# Mutations at a nanobody interface with an AbfB domain-containing protein

The starting design is a 120-residue nanobody (VHH) modelled against an AbfB domain-containing protein from Actinomycetes. Every structure here is a prediction, and each effect on binding is judged from how a model rates the interface, without any measurement.

Target sequence: MALPLWRSGAELPLDERVSFQVTSDGFTDRVLRHRESLARTDVIAGDSAQQDREDATFVVRRGLADPSCYSLEAANQPGSYLRHAGFRVRLDPDDGSELFDRDATFCAQPGASASSVRLASVNELDGNIRHFAEEVWVAVKGGGHDYDRPESYEADVSWQVVPALAP

Starting nanobody: QVQLQESGGGLVQPGGSLRLSCAASGLTISLYNASWYRQAPGKERELVATTTSFSGSTQYADSVKGRFTISRDNAKNTVSLQMNSLKPEDTAVYYCNLNNKILGIDYNYWGQGTQVTVSS

Here is the predicted structure of the unmutated complex.
């Protein structure tokens, strides 16, 4: 095989608007979005309301803590990034701190399916962005929280990067 | 603004080779299926080669299998068509196409085309 299948780096399209589609079986009509400063998954498509499509649109930036990784800026809320706090993924304005920079930096790795990616936290060991019960968490497979449950973990942390729902 | 610009066409003798390139601006090619189409005078535009987004699975028209190779270079934001063992029937305007249909949205972008002429 000429190309590796292992979980070293995947590339995201820098400075482009994208949306992230759930790959878990039965939930592929859902996308990552922000609402009330929390990351969630919801059913959103091209014919959804503009606000919903905008909430599901992120700009891929170089990682605030590591330029070989990524930070995800909300397209409709410039200066605010997806970051984890208490393992919950939130949308918060950049406060300039090193902790915020690390909390908002995720390294892209190959996901469970051929074209998907997982987003690994730089500062939460083995933590990946996961949808769980429509909420989005940094989850560790087999960790101590409900959102760490190993069932369906690999699919739940695997996201299809798609052209933005609100270009 | 999204723009696709083809290059690399020209006049070539039968049996020769050409490499077509399509440079994209205003979008990232890895998000789209990339295709080459061609249109000879008086004929309908036909698919020549396609490669899918991210995974890179390829498909070729029967008339070009084994002679043409589609590839993409994400770092340069380009898609290319290597054309070997060219025949007079390959003479056409070649068009770059990027497309995807995701969550109810159709994305479909075309370049302006580049002429390939195969004759002695």
């Amino acid at each position: 095989m000429a190309l590796p299948l292992w979980r070293s780096g995947a590339e995201l399209p820098l400075d482009e608007r994208v949306s992230f589609q759930v790959t878990s079986d039965g939930f592929t009509d859902r996308v990552l979005r922000h609402r009330e400063s929390l990351a969630r998954t919801d059913v959103i498509a091209g014919d959804s309301a503009q606000q919903d499509r905008e909430d599901a649109t992120f700009v891929v930036r170089r990682g605030l803590a590591d330029p070989s990784c990524y930070s995800l800026e909300a397209a409709n809320q410039p200066g605010s990034y997806l970051r984890h706090a208490g393992f919950r993924v939130r949308l918060d304005p950049d406060d300039g701190s090193e902790l915020f920079d690390r909390d908002a930096t995720f390294c892209a790795q190959p996901g469970a399916s051929a074209s998907s990616v997982r987003l690994a936290s730089v500062n939460e060991l083995d933590g990946n962005i996961r949808h769980f019960a429509e909420e989005v968490w940094v989850a560790v497979k087999g960790g101590g929280h409900d959102y760490d449950r190993p069932e369906s973990y690999e699919a739940d942390v695997s996201w299809q990067v798609v052209p933005a729902l609100a270009p | 603004q999204v723009q696709l610009q083809e290059s690399g066409g020209g006049l070539v003798q039968p049996g020769g080779s050409l490499r077509l390139s399509c440079a994209a601006s205003g979008l990232t090619i890895s998000l789209y299926n990339a295709s080459w189409y061609r249109q000879a005078p008086g004929k309908e535009r036909e698919l020549v080669a396609t490669t899918t987004s991210f995974s890179g699975s390829t498909q070729y028209a029967d008339s070009v299998k084994g002679r043409f190779t589609i590839s993409r270079d994400n770092a340069k934001n380009t898609v290319s068509l290597q054309m070997n063992s060219l025949k007079p029937e390959d003479t056409a305007v070649y068009y770059c196409n990027l497309n995807n249909k995701i969550l109810g949205i159709d994305y479909n972008y075309w370049g302006q085309g580049t002429q390939v002429t195969v004759s002695s």

Numbering is sequential along each chain, with no antibody scheme applied. In CDR1, Thr28 lies against target Pro13 and hydrogen-bonds to Glu16, Leu31 contacts target Val161 and Pro163, and Tyr32 also reaches Pro163. Phe54 in CDR2 rests on target Ser115 and Val161.

In CDR3, Ile102 meets target Val162, Ile105 meets Gly46 and Tyr107 meets Pro163. Leu103 sits among target Gln21, Val31 and Leu165 and forms a main-chain hydrogen bond with Gly46. This design is the first baseline, and each variant is built on and compared with the current baseline.

## 1. L31E

Binder Leu31 contacts target Val161 and Pro163. Glutamate here is predicted to be severely damaging, and the baseline stands. No reliable pose emerges, probably because a carboxylate is costly to bury against nonpolar side chains.

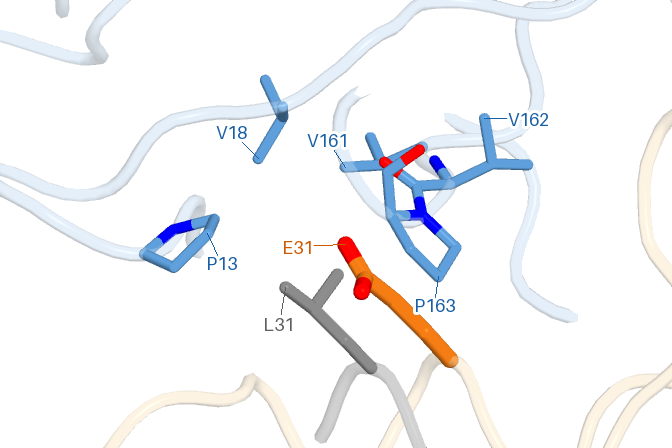
L31E near target Pro13, Val161 and Pro163, with the old side chain gray, the new one orange and target residues blue. In every panel, a dashed line is a polar contact in that particular model; some don't hold up in repeat predictions, and the text doesn't count them.

## 2. Y32L

Tyr32 in CDR1 leans on target Pro163. Leucine is predicted to improve binding and enters the baseline. It keeps the proline contact, which binder Leu27 now shares, while binder Thr28 stops packing against Glu16. The smaller side chain may let the loop settle around the proline.

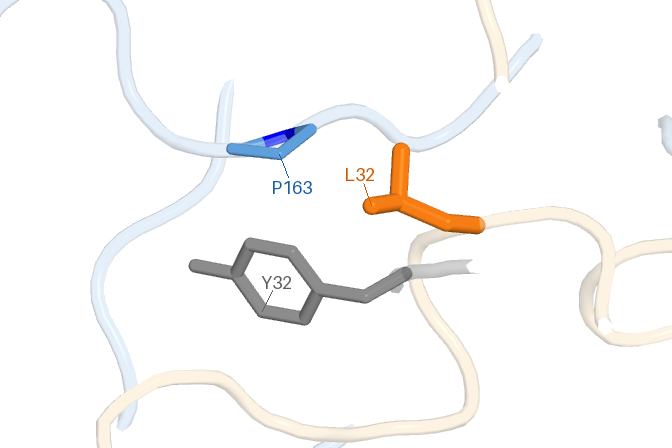
Y32L beside target Pro163.

## 3. T52L and I102Y

Thr52 in CDR2 has no consistent target contact, whereas Ile102 in CDR3 touches target Val162. The pair is far inferior by the score and is dropped. The complex cannot be placed with confidence, and added bulk at either position could be responsible.

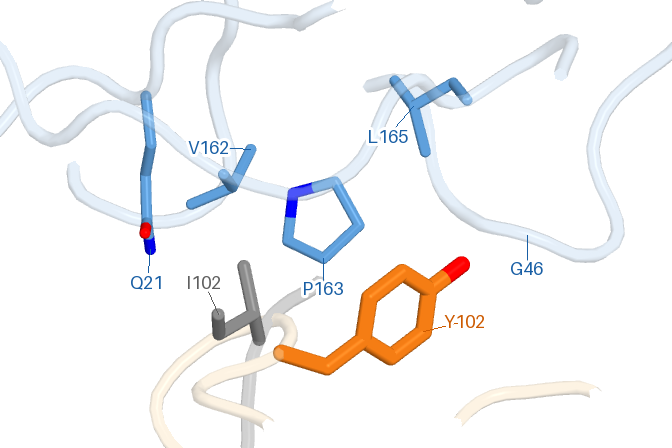
I102Y near target Gln21, Val162 and Pro163.

## 4. F54Y and Y107G

Binder Phe54 rests on target Val161, and binder Tyr107 on Pro163. The modelled interaction gets much weaker, so neither mutation is kept. There is no dependable pose. Glycine removes a ring from the proline and may loosen CDR3, but its effect cannot be separated from that of the hydroxyl added at 54.

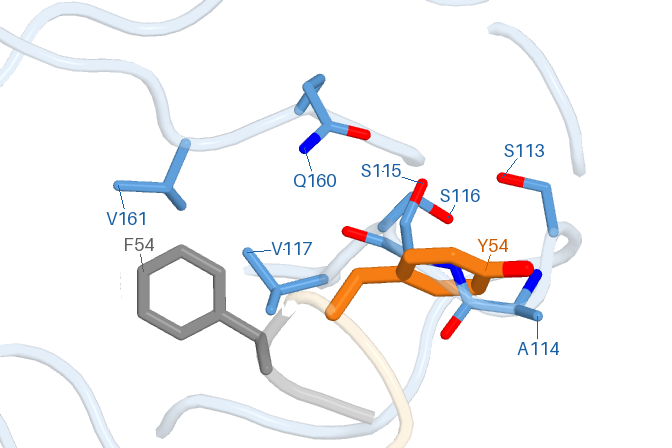
F54Y, overlaid on the baseline pose, near target Ser115, Val117 and Val161.

## 5. T28S

Thr28 in CDR1 lies against target Pro13. Serine is predicted to impair binding greatly and is not adopted here. No convincing pose remains. Losing a methyl group may weaken the proline contact, although that hardly explains so large an effect.

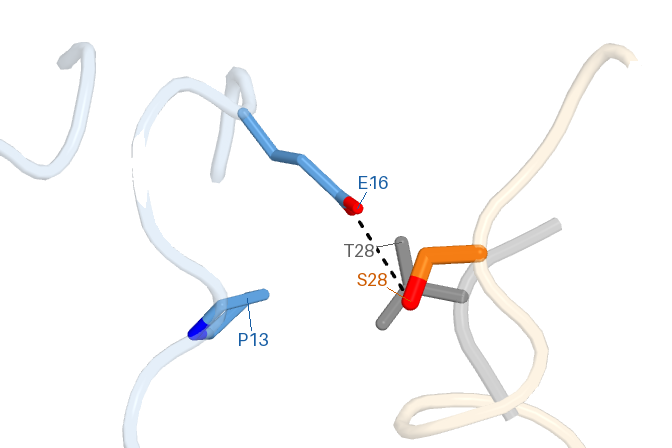
T28S beside target Pro13 and Glu16.

## 6. S53A and F54Y

In CDR2, Ser53 grazes target Ser115 and Gln160, and Phe54 contacts Val161. This variant is inferior by the score, leaving the baseline unchanged.

Ala53 only brushes Ser115, while Tyr54 lies against Ser115, Gln160 and Val161 and hydrogen-bonds to the Val161 backbone. Binder Ile102 gains target Pro163, but binder Leu27 and Leu32 lose it, and Leu103 loses target Asp29. The gains apparently fail to offset the rearrangement, though neither mutation can be blamed individually.

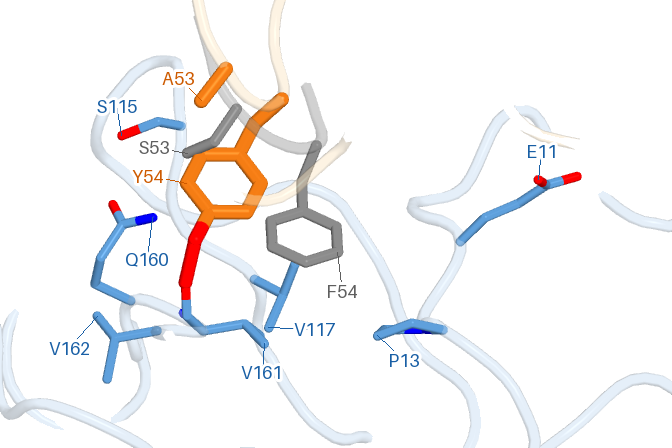
S53A and F54Y near target Ser115, Gln160 and Val161.

## 7. I102Y and L103I

Binder Ile102 touches target Val162. Its neighbour Leu103 contacts target Gln21, Asp29, Val31 and Leu165 and bonds to the Gly46 backbone. Together the mutations are predicted to be highly damaging and are discarded. The model finds no trustworthy pose. The ring at 102 or the branch close to the backbone at 103 may distort the loop.

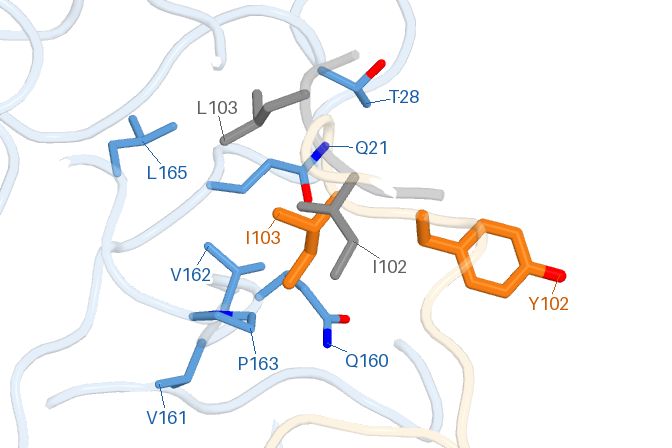
I102Y and L103I, overlaid on the baseline pose, near target Gln21, Val162 and Leu165.

## 8. N100R

Asn100 in CDR3 makes no lasting contact with the target. Arginine is predicted to be tolerated, with essentially no change, and the baseline stays.

Its long side chain hydrogen-bonds to target Gln160 and the Val161 backbone. Binder Leu31 gains target Pro13 and Ile102 gains Gln21, but binder Leu27 and Leu32 leave Pro163 and Leu103 leaves Asp29. These gains and losses may cancel.

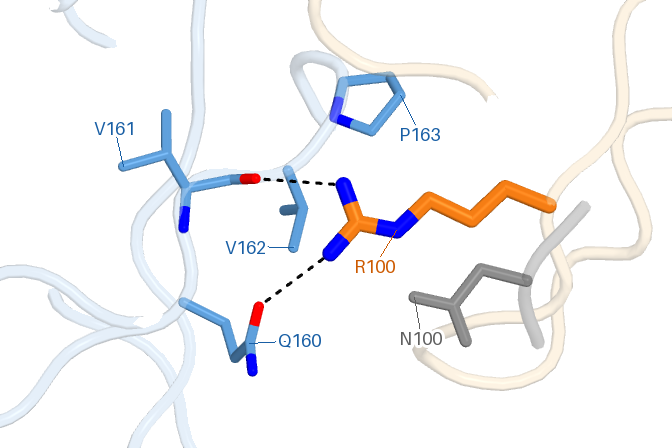
N100R alongside target Gln160, Val161, Val162 and Pro163.

## 9. L103R

Binder Leu103 sits among target Gln21, Asp29, Val31 and Leu165, with its backbone bonded to Gly46. With arginine, the modelled interaction becomes far weaker, and the mutation is rejected. No pose is well supported. Despite the nearby aspartate, this partly nonpolar recess probably accommodates a long, charged side chain poorly.

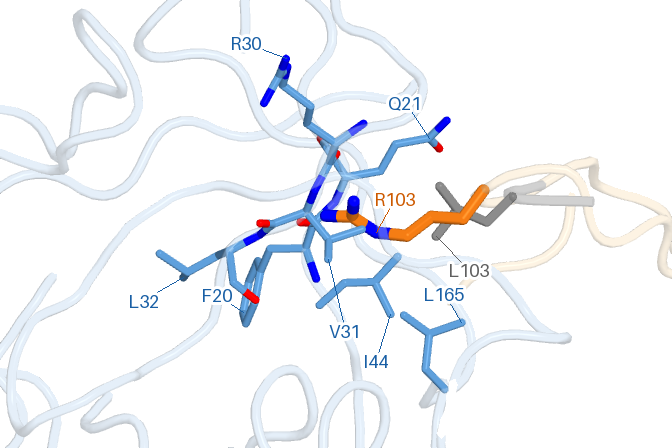
L103R, overlaid on the baseline pose, near target Gln21, Val31 and Leu165.

## 10. T28S and N100R

Binder Thr28 contacts target Pro13, while binder Asn100 has no regular partner. The combination is predicted to be advantageous, and both mutations join the baseline.

Binder Ser28 and Ser30 now hydrogen-bond to target Glu16, and Leu31 gains target Pro13 and Val18. Arg100 bonds to target Gln160 and the Val161 backbone and also lies against Val162 and Pro163. The contacts lost in variant 8 are lost again.

Neither mutation helps alone, so the benefit appears cooperative. Arginine may steady the complex enough for CDR1 to trade threonine packing for hydrogen bonds to the glutamate.

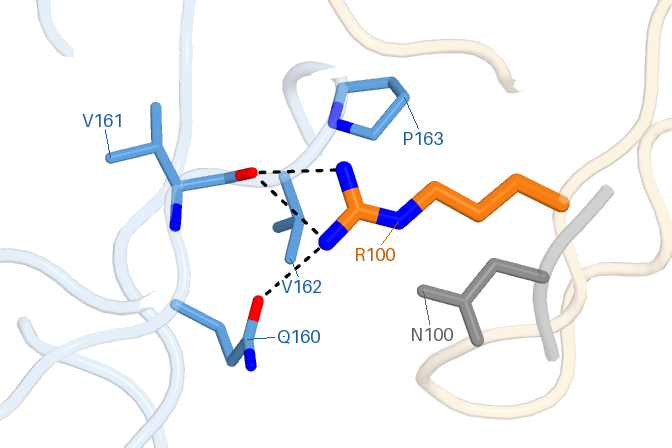
N100R with target Gln160, Val161, Val162 and Pro163.

## 11. I105H

Ile105 in CDR3 covers target Gly46. Histidine is predicted to impair binding severely, so isoleucine stays. The pose becomes indeterminate. Glycine leaves the target backbone exposed, and an aliphatic group may fit against it better than a polar ring.

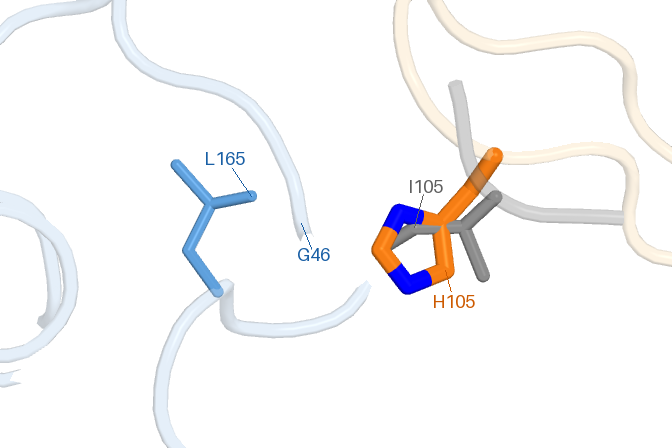
I105H near target Gly46 and Leu165.

## 12. R100F and I102V

Binder Arg100 hydrogen-bonds to target Gln160 and Val161 and contacts Val162 and Pro163, while binder Ile102 touches Gln21 and Val162. The modelled interaction gets weaker, and the pair is set aside.

Phe100 retains the packing but cannot make the hydrogen bonds, and Val102 touches only Val162. Binder Leu103 regains target Asp29 and Ile105 reaches Leu165. The missing hydrogen bonds are a plausible cause, although this variant alone cannot establish that.

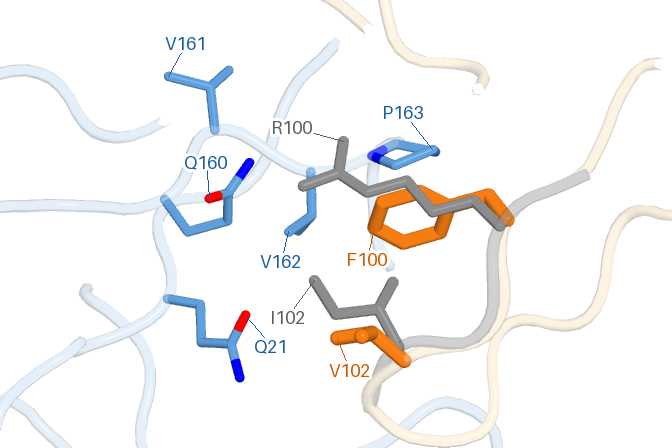
R100F and I102V near target Gln21, Gln160, Val161 and Val162.

## 13. L31Y and L103V

Binder Leu31 now nestles among target Pro13, Val18, Val161, Val162 and Pro163. Binder Leu103 contacts Gln21, Val31 and Leu165 and bonds to Gly46. The variant is greatly inferior by the score and is not retained. It yields no credible pose. Tyrosine may overfill one site, valine may underfill the other, or both.

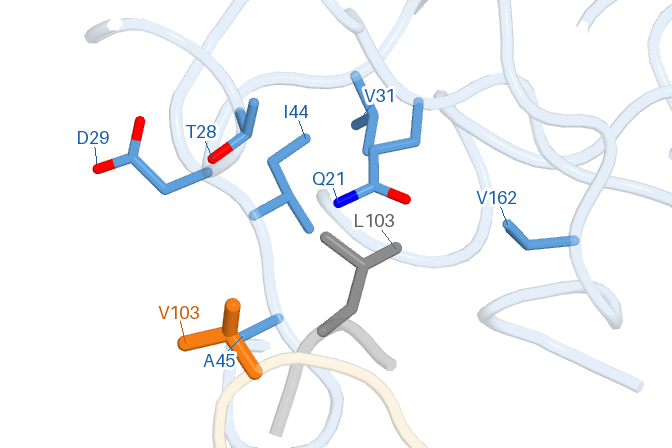
L103V, overlaid on the baseline pose, near target Gln21, Val31 and Ile44.

## 14. L103M

Binder Leu103 rests against target Gln21, Val31 and Leu165, with its main chain bonded to Gly46. Methionine is predicted to impair binding, and leucine remains. All these contacts survive, so they do not explain the decline. A flexible, unbranched chain may simply fit less snugly.

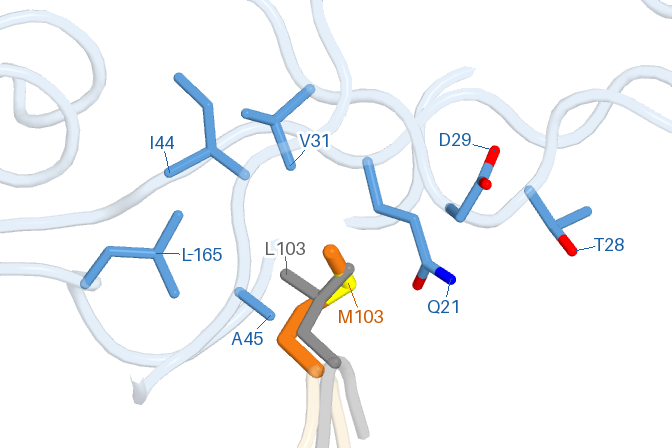
L103M among target Gln21, Val31 and Leu165.

## 15. I102V

Ile102 in CDR3 touches target Gln21 and Val162. Valine is superior by the score and is carried forward. It keeps Val162 and gives up Gln21, perhaps relieving crowding beside that polar residue. This result also points to R100F as the liability in variant 12.

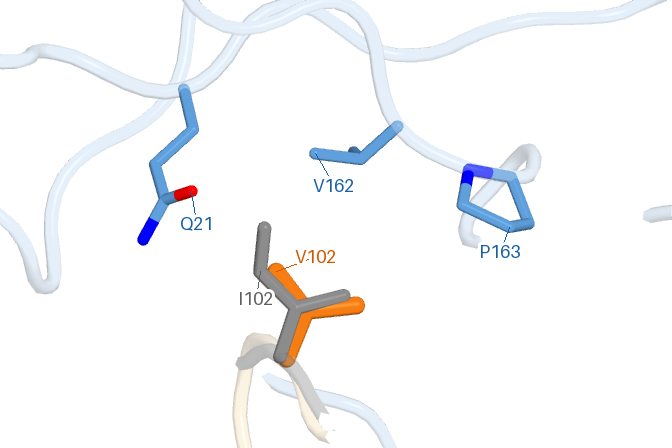
I102V near target Gln21, Val162 and Pro163.

## 16. L32F

Leu32 in CDR1 now only skims target Pro163. Phenylalanine is predicted to be damaging, and the baseline holds. The ring packs against the proline, but binder Ser28 and Ser30 lose their hydrogen bonds to target Glu16. As with the original tyrosine, an aromatic group here may hold CDR1 in a less favorable position.

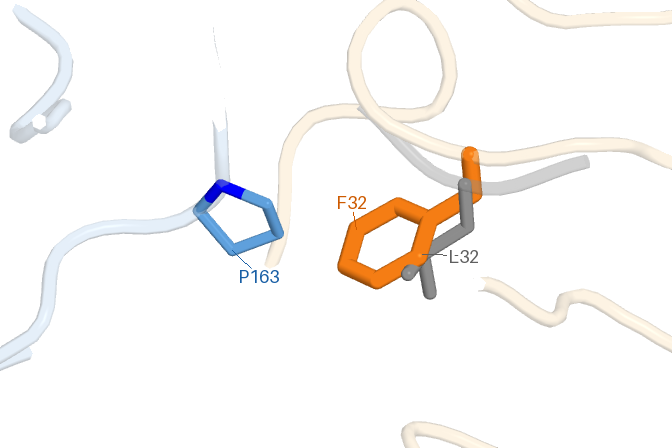
L32F beside target Pro163.

## The resulting design

The best design is variant 15, which carries T28S, Y32L, N100R and I102V. It is predicted to bind far better than the starting design, although confidence in its modelled interface is only moderate.

Final nanobody: QVQLQESGGGLVQPGGSLRLSCAASGLSISLLNASWYRQAPGKERELVATTTSFSGSTQYADSVKGRFTISRDNAKNTVSLQMNSLKPEDTAVYYCNLNRKVLGIDYNYWGQGTQVTVSS

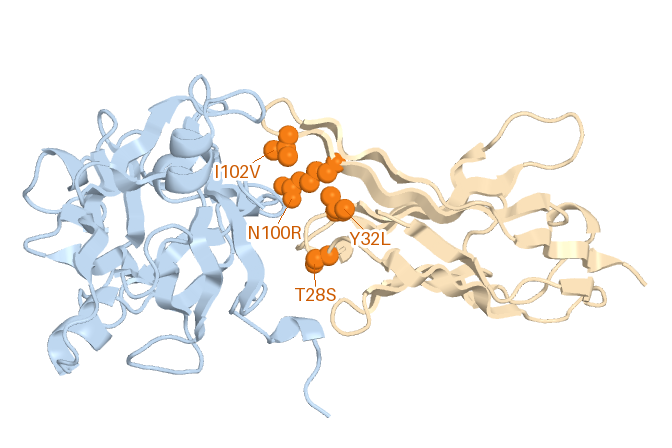
The final complex, with the target pale blue, the binder pale orange and side chains that differ from the start as orange spheres.

## What the predictions favor against this target

The interface centres on target Val161, Val162 and Pro163, which binder Leu31, Phe54, Val102 and Tyr107 cover with nonpolar surface. Leu31 also reaches target Pro13 and Val18. A second patch is held by binder Leu103, against target Gln21, Val31 and Leu165, and by Ile105 over Gly46. The predictions favor leucine at 31 and 103, isoleucine at 105, and modest aliphatic side chains at 32 and 102.

Polar contacts complete the site. Binder Ser28 and Ser30 bond to target Glu16, Ser55 to Ser115, Arg100 to the Val161 backbone, and the Leu103 main chain to Gly46. Position 100 appears to need a long hydrogen-bond donor, and serine at 28 is favored only alongside that arginine.

The predictions argue against charge at 31 or 103, methionine at 103, histidine at 105, and aromatic rings at 32 or 100. Tyrosine at 31, 54 or 102, leucine at 52, alanine at 53, isoleucine or valine at 103, and glycine at 107 occur only in unfavorable pairs, so the evidence against each is less direct.